User: The target is an MxaD family protein from Pseudonocardiaceae, possibly just one domain of it. What chemical problem does this site pose for a helical minibinder?

Target sequence: MSVTTVTASGTAAVDSLEAAFDVMTPIDLSLVFTGWGPLPAITHVEEQSGPWDHVGVHRRPQFADGGSAMERMTHYLRPGYFAYEVTGFTNALRLVVERARGEWTFIPDLDGGVAVRWSYHFTAKPGRGALVRLLIGPMWKRYMRKGLAASIREAEQVAGLGTSSAD

Starting binder: GLSDDEKKEFRKFLRAFDDGLKKEGMDFKAYLAKMAENPDDFVDKFDDDDKKLYADLLGKDFDDVLDAVDKYLDQ

This is the structural model for those sequences.
């Protein structure tokens, strides 16, 4: 089966890998996935089996288009890496995508802060590889760039709360 | 193959893609043309099937794109 990989990268202006990892890993998905074109916003999560911090935990994001998918944590290596599998799409993506895998990497940046890399790997349904590579992948990369920027802003905001704004 | 209802669902998906591009000052025809100018935006290189589909869609008006994708989905 054909696999299409897309990646987004950025730097979070925070003082430790933990400061990025502990905010971005359990982040409210509705902050990350706000909608673009046919790609739906995530409105909330259902069926979460526990904290999003160990292998085997699962959850079901609900999409603004009425669809959903199942996410399952497959790797959890705090504070540097986590990965998850996405299956059971019920929206239009099911017509061409068999499953996806997402992964996040957190590495110290030489100039300070945390370099964050987010990749998605789409496994196409048989005979659908070209559609996924030409249409789904590039469209998803656009969406990921927005979501990563939002995730970085959230980590930086949380870090800033350690300096009282009431001063 | 996909059912008629499933093809209609995918046509709506593609139209929403074109609409999203238009909100950014682009359309689907321009999007495909720009892809040829910078193919390194993809992690994996285009294979022969990718090139065939790309060539079949390039330069078409959007209604013709939808028809071409329907035929591709029948394979």
């Amino acid at each position: 089966m054909s696999v299409t990989t897309v990646t987004a990268s950025g730097t979070a202006a925070v003082d430790s890998l933990e400061a990025a990892f502990d905010v971005m890993t359990p982040i409210d998905l509705s902050l990350v996935f706000t909608g673009w074109g046919p790609l739906p916003a995530i409105t909330h999560v259902e069926e979460q089996s526990g904290p999003w911090d160990h292998v085997g935990v699962h959850r079901r994001p609900q999409f603004a288009d009425g669809g959903s998918a199942m996410e399952r944590m497959t790797h959890y290596l705090r504070p540097g890496y986590f990965a998850y599998e996405v299956t059971g799409f019920t929206n239009a993506l099911r017509l061409v995508v068999e499953r996806a895998r997402g992964e996040w990497t957190f590495i110290p940046d030489l100039d300070g802060g945390v370099a964050v890399r987010w990749s998605y790997h789409f496994t196409a349904k048989p005979g659908r590889g070209a559609l996924v590579r030409l249409l789904i992948g590039p469209m998803w990369k656009r969406y990921m760039r927005k979501g990563l920027a939002a995730s970085i802003r959230e980590a930086e905001q949380v870090a800033g709360l350690g300096t009282s704004s009431a001063d | 193959g996909l059912s008629d209802d499933e093809k209609k669902e995918f046509r709506k998906f593609l139209r929403a893609f074109d609409d999203g591009l238009k909100k950014e000052g682009m359309d689907f025809k321009a999007y495909l043309a720009k892809m040829a100018e910078n193919p390194d935006d993809f992690v994996d290189k285009f294979d022969d099937d990718d090139k065939k589909l790309y060539a079949d869609l390039l330069g078409k008006d959007f209604d013709d794109v939808l028809d071409a994708v329907d035929k591709y989905l029948d394979q």

Expert: The site mixes greasy helix and loop surfaces with arginines and a lysine, so a binder must shield hydrocarbon from water while accommodating positive charges nearby. All structures and binding effects here are inferred by computation, not observed. Each trial makes swaps in the template, the best binder so far.

User: Do E9G, F13W and L21G impair binding?

Expert: Yes, predicted binding is severely impaired, and no reliable complex emerges. Binder Glu9 pairs with target Arg94, Phe13 nestles among target Pro38, Leu93, Ile136 and Met139, and Leu21 meets target Trp36. All sit in helix 1, which glycines may loosen, while tryptophan may crowd the pocket.

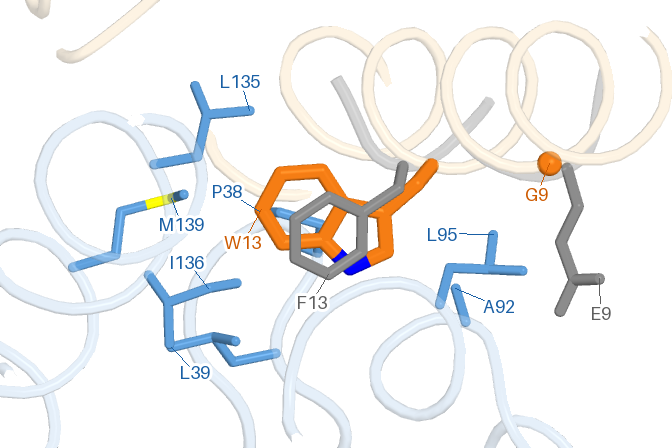
F13W and E9G near target Pro38, Ala92 and Met139, with old side chains gray, new ones orange and target residues blue. Only one of the repeated predictions is pictured each time, with dashes for its possible hydrogen bonds; the text goes by what most predictions agree on, which may be fewer bonds.

User: Were the binder to carry Y54F and Y72E, how would it fare?

Expert: Likely on par with the template. In helix 3, Phe54 keeps the contact with target Leu134, suggesting the hydroxyl is dispensable. In helix 4, Glu72 still touches target Leu131 and trades a hydrogen bond to target Gly127 for one from its backbone to target Arg128.

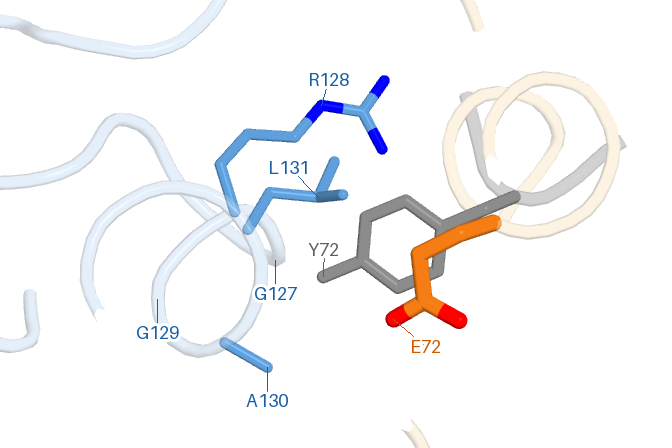
Y72E beside target Gly127, Arg128 and Leu131.

User: Assuming the L32F, D50A variant were built, would it beat the template?

Expert: Most likely, yes. In helix 2, Leu32 has no lasting contact, but the larger Phe32 reaches target Leu135 as binder Phe28 lets go of it. Ala50 in helix 3 gives up a salt bridge to target Arg133 and stays against target Ala130. Nonpolar packing may outweigh that ion pair, though neither swap is isolated. Both enter the template.

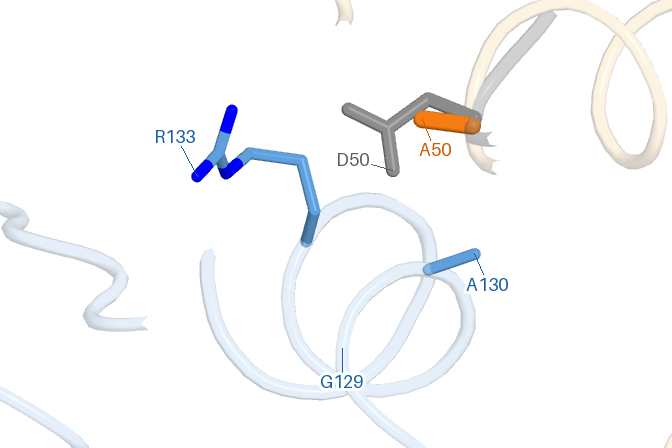
D50A beside target Ala130 and Arg133.

User: Do F10Y, A16D and D49Y leave affinity intact?

Expert: No, predicted affinity drops sharply. Tyr10 gains hydrogen bonds to target Leu95 and Arg128 but leaves target Val96. Position 49 only grazes target Ala130 either way. Asp16 largely loses alanine's contact with target Pro38, as does binder Phe13 entirely. A carboxylate beside that nonpolar ring is a plausible liability.

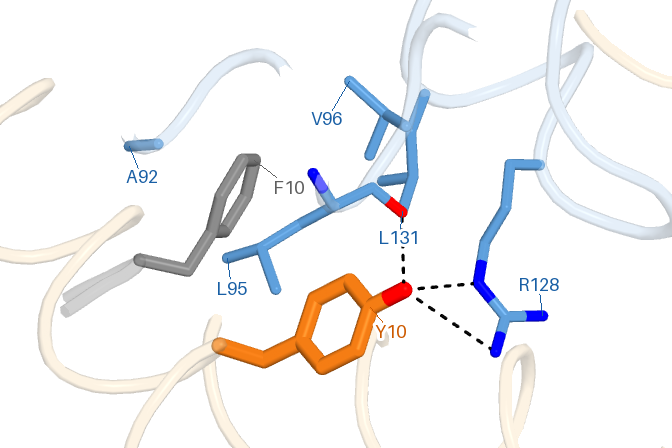
F10Y among target Leu95, Val96 and Arg128.

User: Can the M26E, F42Y, Y72E variant out-bind the template?

Expert: Yes, it is predicted to. In the binder's loops, Glu26 forms a salt bridge with target Arg142, which methionine only brushes, and Tyr42 settles against target Pro138. Glu72 again bonds to target Arg128, while binder Asp41 and Asp44 engage target Lys141 and Thr5, respectively. Since Y72E came with no gain earlier, the loop swaps seem the likelier cause. All three are carried forward.

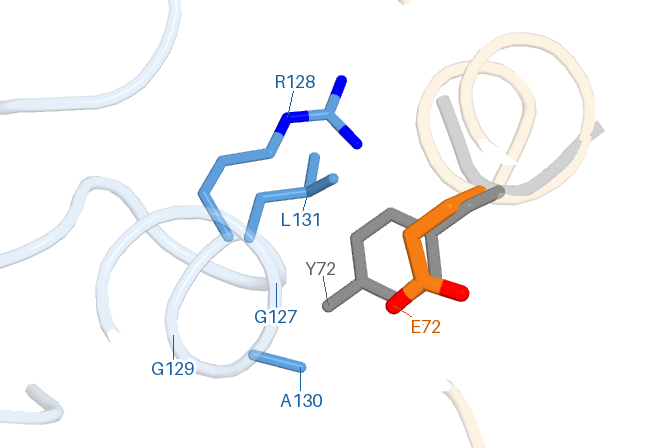
Y72E near target Arg128, Ala130 and Leu131.

User: Do L14R and D49E impair binding?

Expert: Yes, badly: the prediction yields no trustworthy complex. Binder Leu14 and Asp49 only skim target Leu135 and Ala130, so lost contacts explain little. Arginine may bring charge into a greasy region between the binder's helix 1 and the target.

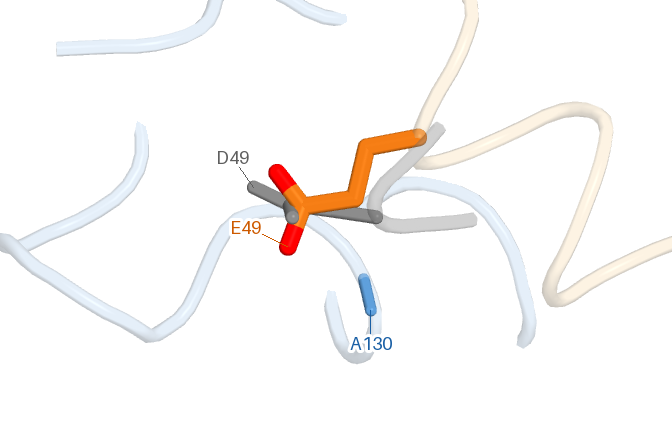
D49E beside target Ala130.

User: How would a binder carrying D40Y, Y42I and E72Y fare?

Expert: Likely worse than the template. Loop residue Tyr40 finds no partner, Ile42 loses target Pro138, and binder Asp41 releases target Lys141. Tyr72 recovers its original contacts, so the weakened loop is the suspect: a flat ring may cover proline better than a branched chain does.

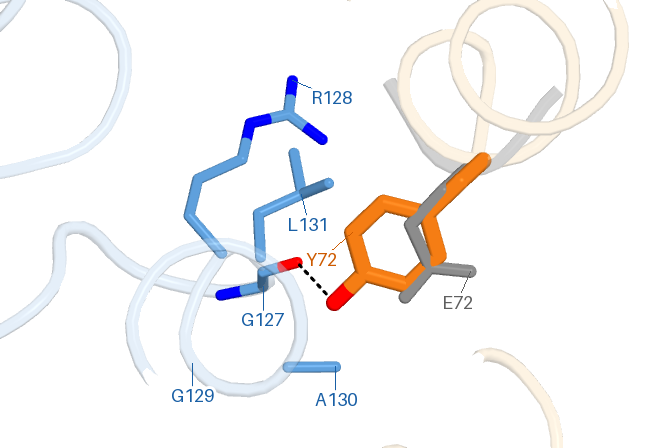
E72Y beside target Gly127, Ala130 and Leu131.

User: Would an E9R, A50G, L53Y variant beat the template?

Expert: Probably not; it would fall far short. Arg9 replaces the salt bridge to target Arg94 with a like-charge encounter. Gly50 nearly loses target Leu134 and may destabilize helix 3, while Tyr53 retains leucine's contacts with target Ala130, Leu131 and Leu134 but brings a hydroxyl to that greasy patch. Any of them could contribute.

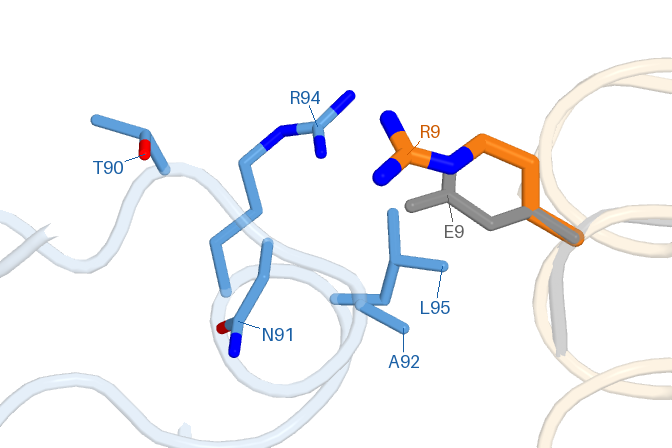
E9R near target Ala92, Arg94 and Leu95.

User: Do F17D and L53F leave affinity intact?

Expert: No, computed affinity plummets, with no credible docking. Binder Phe17 spans target Trp36, Pro38, Leu135 and Met139, where aspartate would probably bury an unpaired charge. Phe53 may also be too bulky against target Leu131 and Leu134.

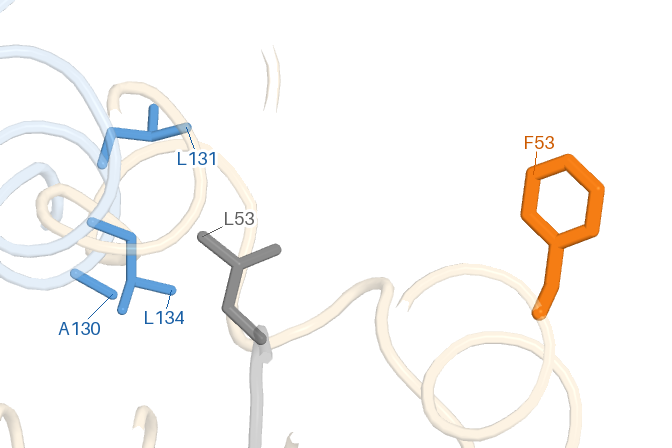
L53F, laid onto the earlier design's pose, beside target Ala130, Leu131 and Leu134.

User: Can L21P with E72D out-bind the template?

Expert: No, it is predicted to fall far short. Asp72 preserves glutamate's contacts, but Pro21 slips away from target Trp36, and binder Phe17 loses target Leu135. Proline lacks the backbone NH that helices rely on, so it may distort helix 1.

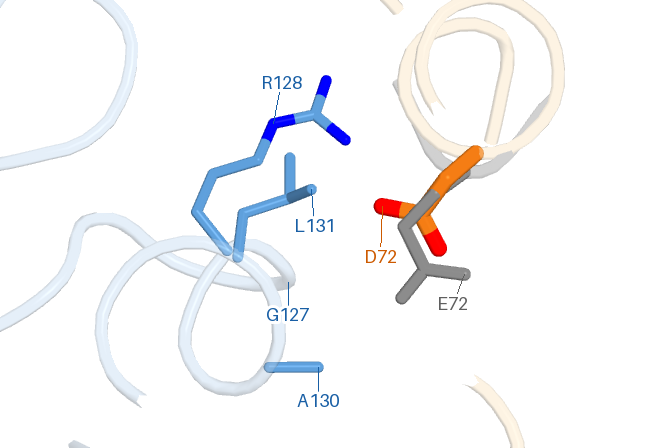
E72D beside target Arg128 and Leu131.

User: Do E24D, Y31F and E72L impair binding?

Expert: No; predicted binding is left intact. The shorter Asp24 keeps both the hydrogen bond to target Trp36 and the salt bridge to target Arg142. Phe31 loses its hydrogen bond to target Leu134 but still covers target Pro138. Leu72 retains the bond to target Arg128, which comes from the binder's backbone and so needs no acid.

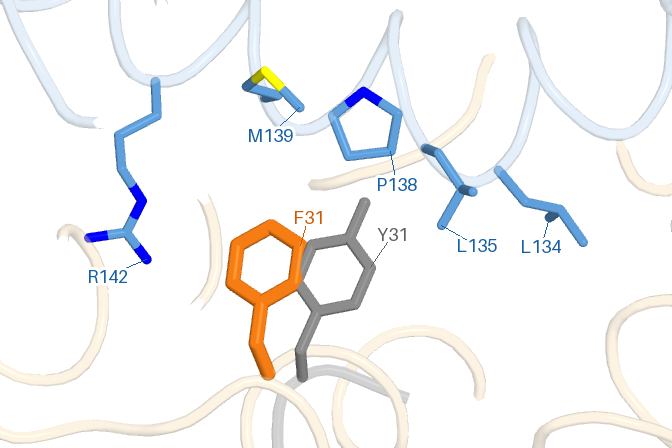
Y31F near target Leu134, Pro138 and Arg142.

User: Were the binder to carry A16R, V43L and K45Y, how would it do?

Expert: Likely level with the template. Arg16 maintains contact with target Pro38. In the loop, Tyr45 removes a like-charge pairing with target Arg133 and spreads across target Thr4, Val6 and Pro138. However, Leu43 loses target Arg133 and binder Asp44 loses target Thr4 and Thr5, so gains and losses may cancel.

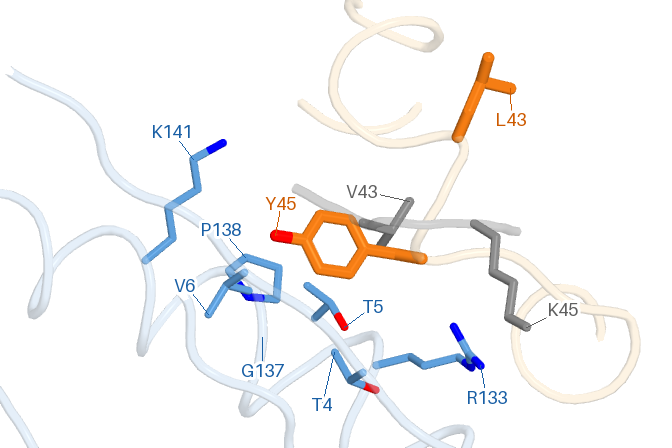
K45Y and V43L near target Thr4, Arg133 and Pro138.

User: If built, would F28V, D44Y and K45E together beat the template?

Expert: Probably not; the variant would be weaker. Val28 loses a marginal contact with target Leu135. Tyr44 abandons target Thr4, Thr5 and the salt bridge to Arg133, and Glu45 offers that arginine only a backbone hydrogen bond. The loop contacts may matter, but the smaller Val28 could also loosen the binder's own core.

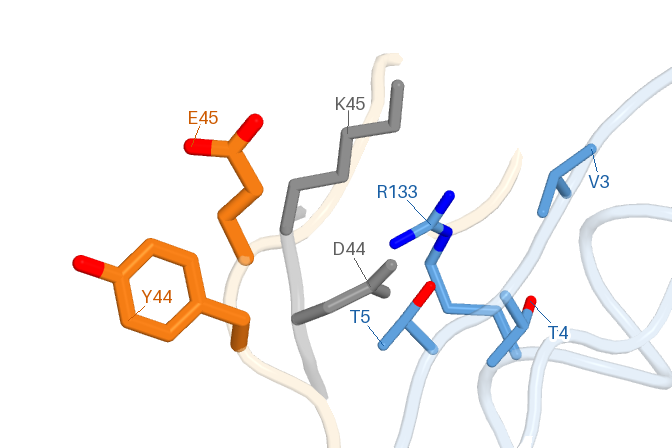
D44Y and K45E near target Thr4, Thr5 and Arg133.

User: Is affinity intact with F17V and V43Y?

Expert: No, it is expected to drop. Val17 still touches target Pro38 and Met139 but cannot reach target Trp36 or Leu135, and Tyr43 loses target Arg133. That loop contact also vanished with V43L at no net cost, which points toward an underfilled pocket around binder position 17.

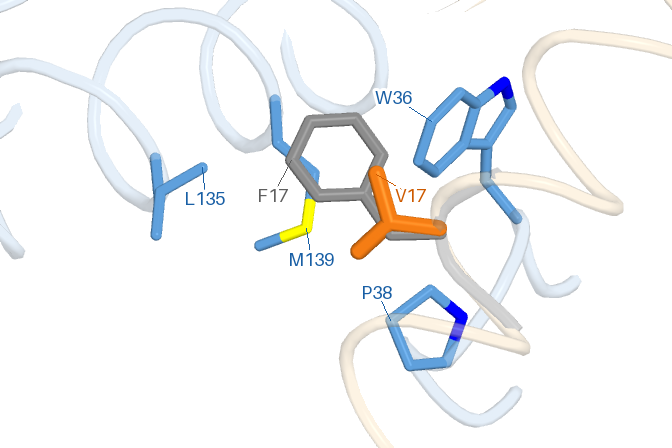
F17V among target Trp36, Pro38, Leu135 and Met139.

User: Can the E24L, L57A variant out-bind the template?

Expert: No, it falls far short in the prediction, with no dependable binding arrangement. Leucine cannot replace binder Glu24's polar bonds to target Trp36 and Arg142, which aspartate preserved. Binder Leu57 only grazes target Leu134, though shrinking it might undermine helix 3.

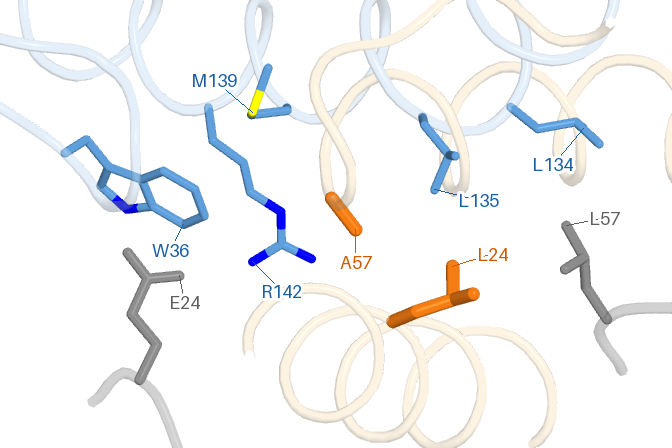
E24L and L57A, laid onto the earlier design's pose, near target Trp36, Leu134 and Arg142.

User: Do F32I and E72S impair binding?

Expert: Yes, predicted binding is impaired. Ile32 cannot reach target Leu135, although binder Phe28 returns to it. Ser72 keeps target Leu131 but loses the bond to target Arg128, and binder Asp41 and Asp44 lose their holds on target Lys141 and Thr5. The cost cannot be assigned to either swap.

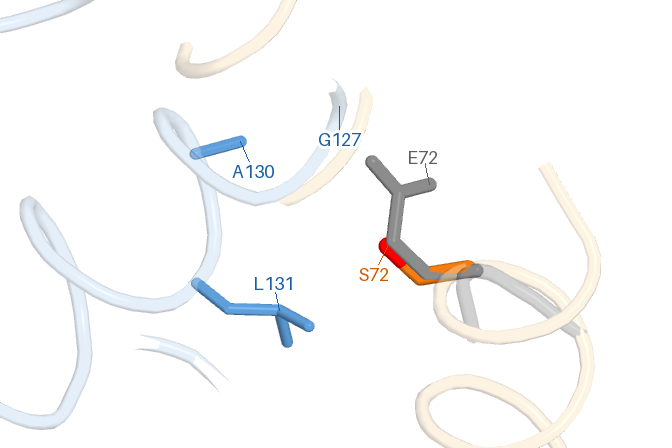
E72S beside target Ala130 and Leu131.

User: How would the binder fare with F10Y and A16P?

Expert: Likely on par with the template. Tyr10 keeps phenylalanine's contacts with target Leu95 and Val96, and Pro16 lies against target Gly37 and Pro38, although binder Tyr31 and Phe32 lose contacts. Tyrosine can apparently fit here, which shifts suspicion for the earlier F10Y loss toward A16D or D49Y.

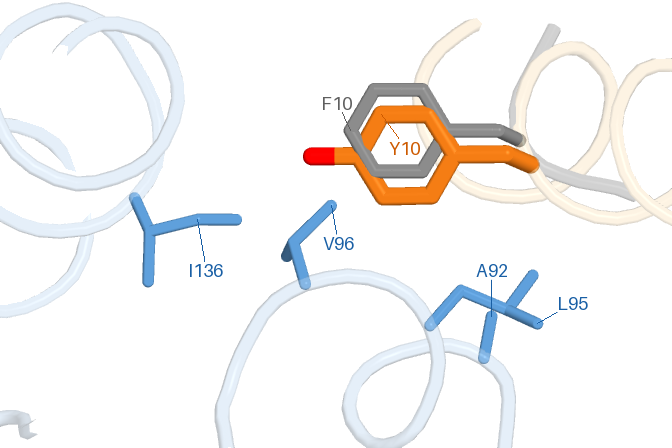
F10Y among target Ala92, Leu95 and Val96.

User: Assuming an E9K, D44N, A50Q variant were built, would it beat the template?

Expert: Probably not; they'd be even. Lys9 faces the like-charged target Arg94 but lies along target Asn91, Ala92 and Leu95. Asn44 loses aspartate's contacts, while Gln50 moves from target Leu134 to Ala130 and Arg133. Neither lost salt bridge seems essential, so charge reversal alone probably does not explain the E9R trial.

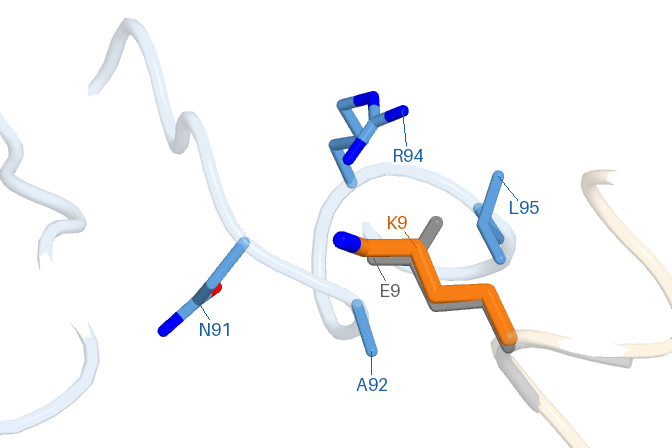
E9K near target Asn91, Arg94 and Leu95.

User: Which design is best overall, and what does this target want?

Expert: The template carrying M26E, L32F, F42Y, D50A and Y72E is predicted to bind far better than the start, with a confidently modelled interface.

Final binder: GLSDDEKKEFRKFLRAFDDGLKKEGEDFKAYFAKMAENPDDYVDKFDDDAKKLYADLLGKDFDDVLDAVDKELDQ

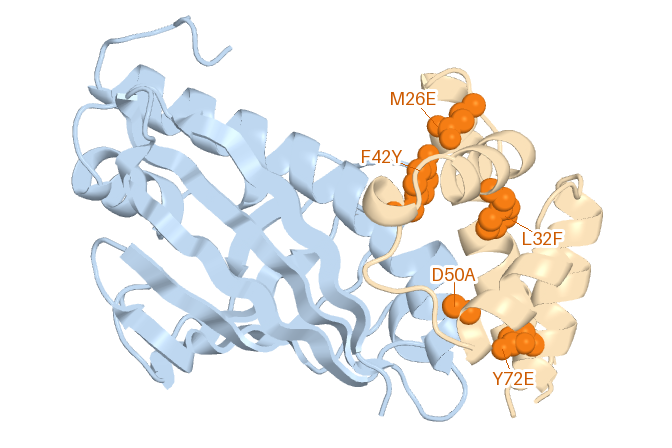
The final complex, with the target pale blue, the binder pale orange and side chains that differ from the start as orange spheres.

The predictions favor an intact helix 1, with binder Phe13, Phe17 and Leu21 covering the nonpolar surface around target Trp36, Pro38 and Met139, and an aromatic at binder position 10 against target Leu95. They also favor binder Phe32 on target Leu135, binder rings at 31 and 42 on target Pro138, and binder Leu53 against target Leu131 and Leu134. At the rim, they favor acids at binder positions 24 and 26, facing target Arg142. Binder positions 9, 44 and 72 appear more forgiving.

Since swaps always come in groups, the warnings are inferences too. Avoid new charges at binder positions 14 and 17, an acid at 16, a small side chain at 17, extra bulk at 13 or 53, a nonpolar residue at 24, and glycine or proline in place of Leu21.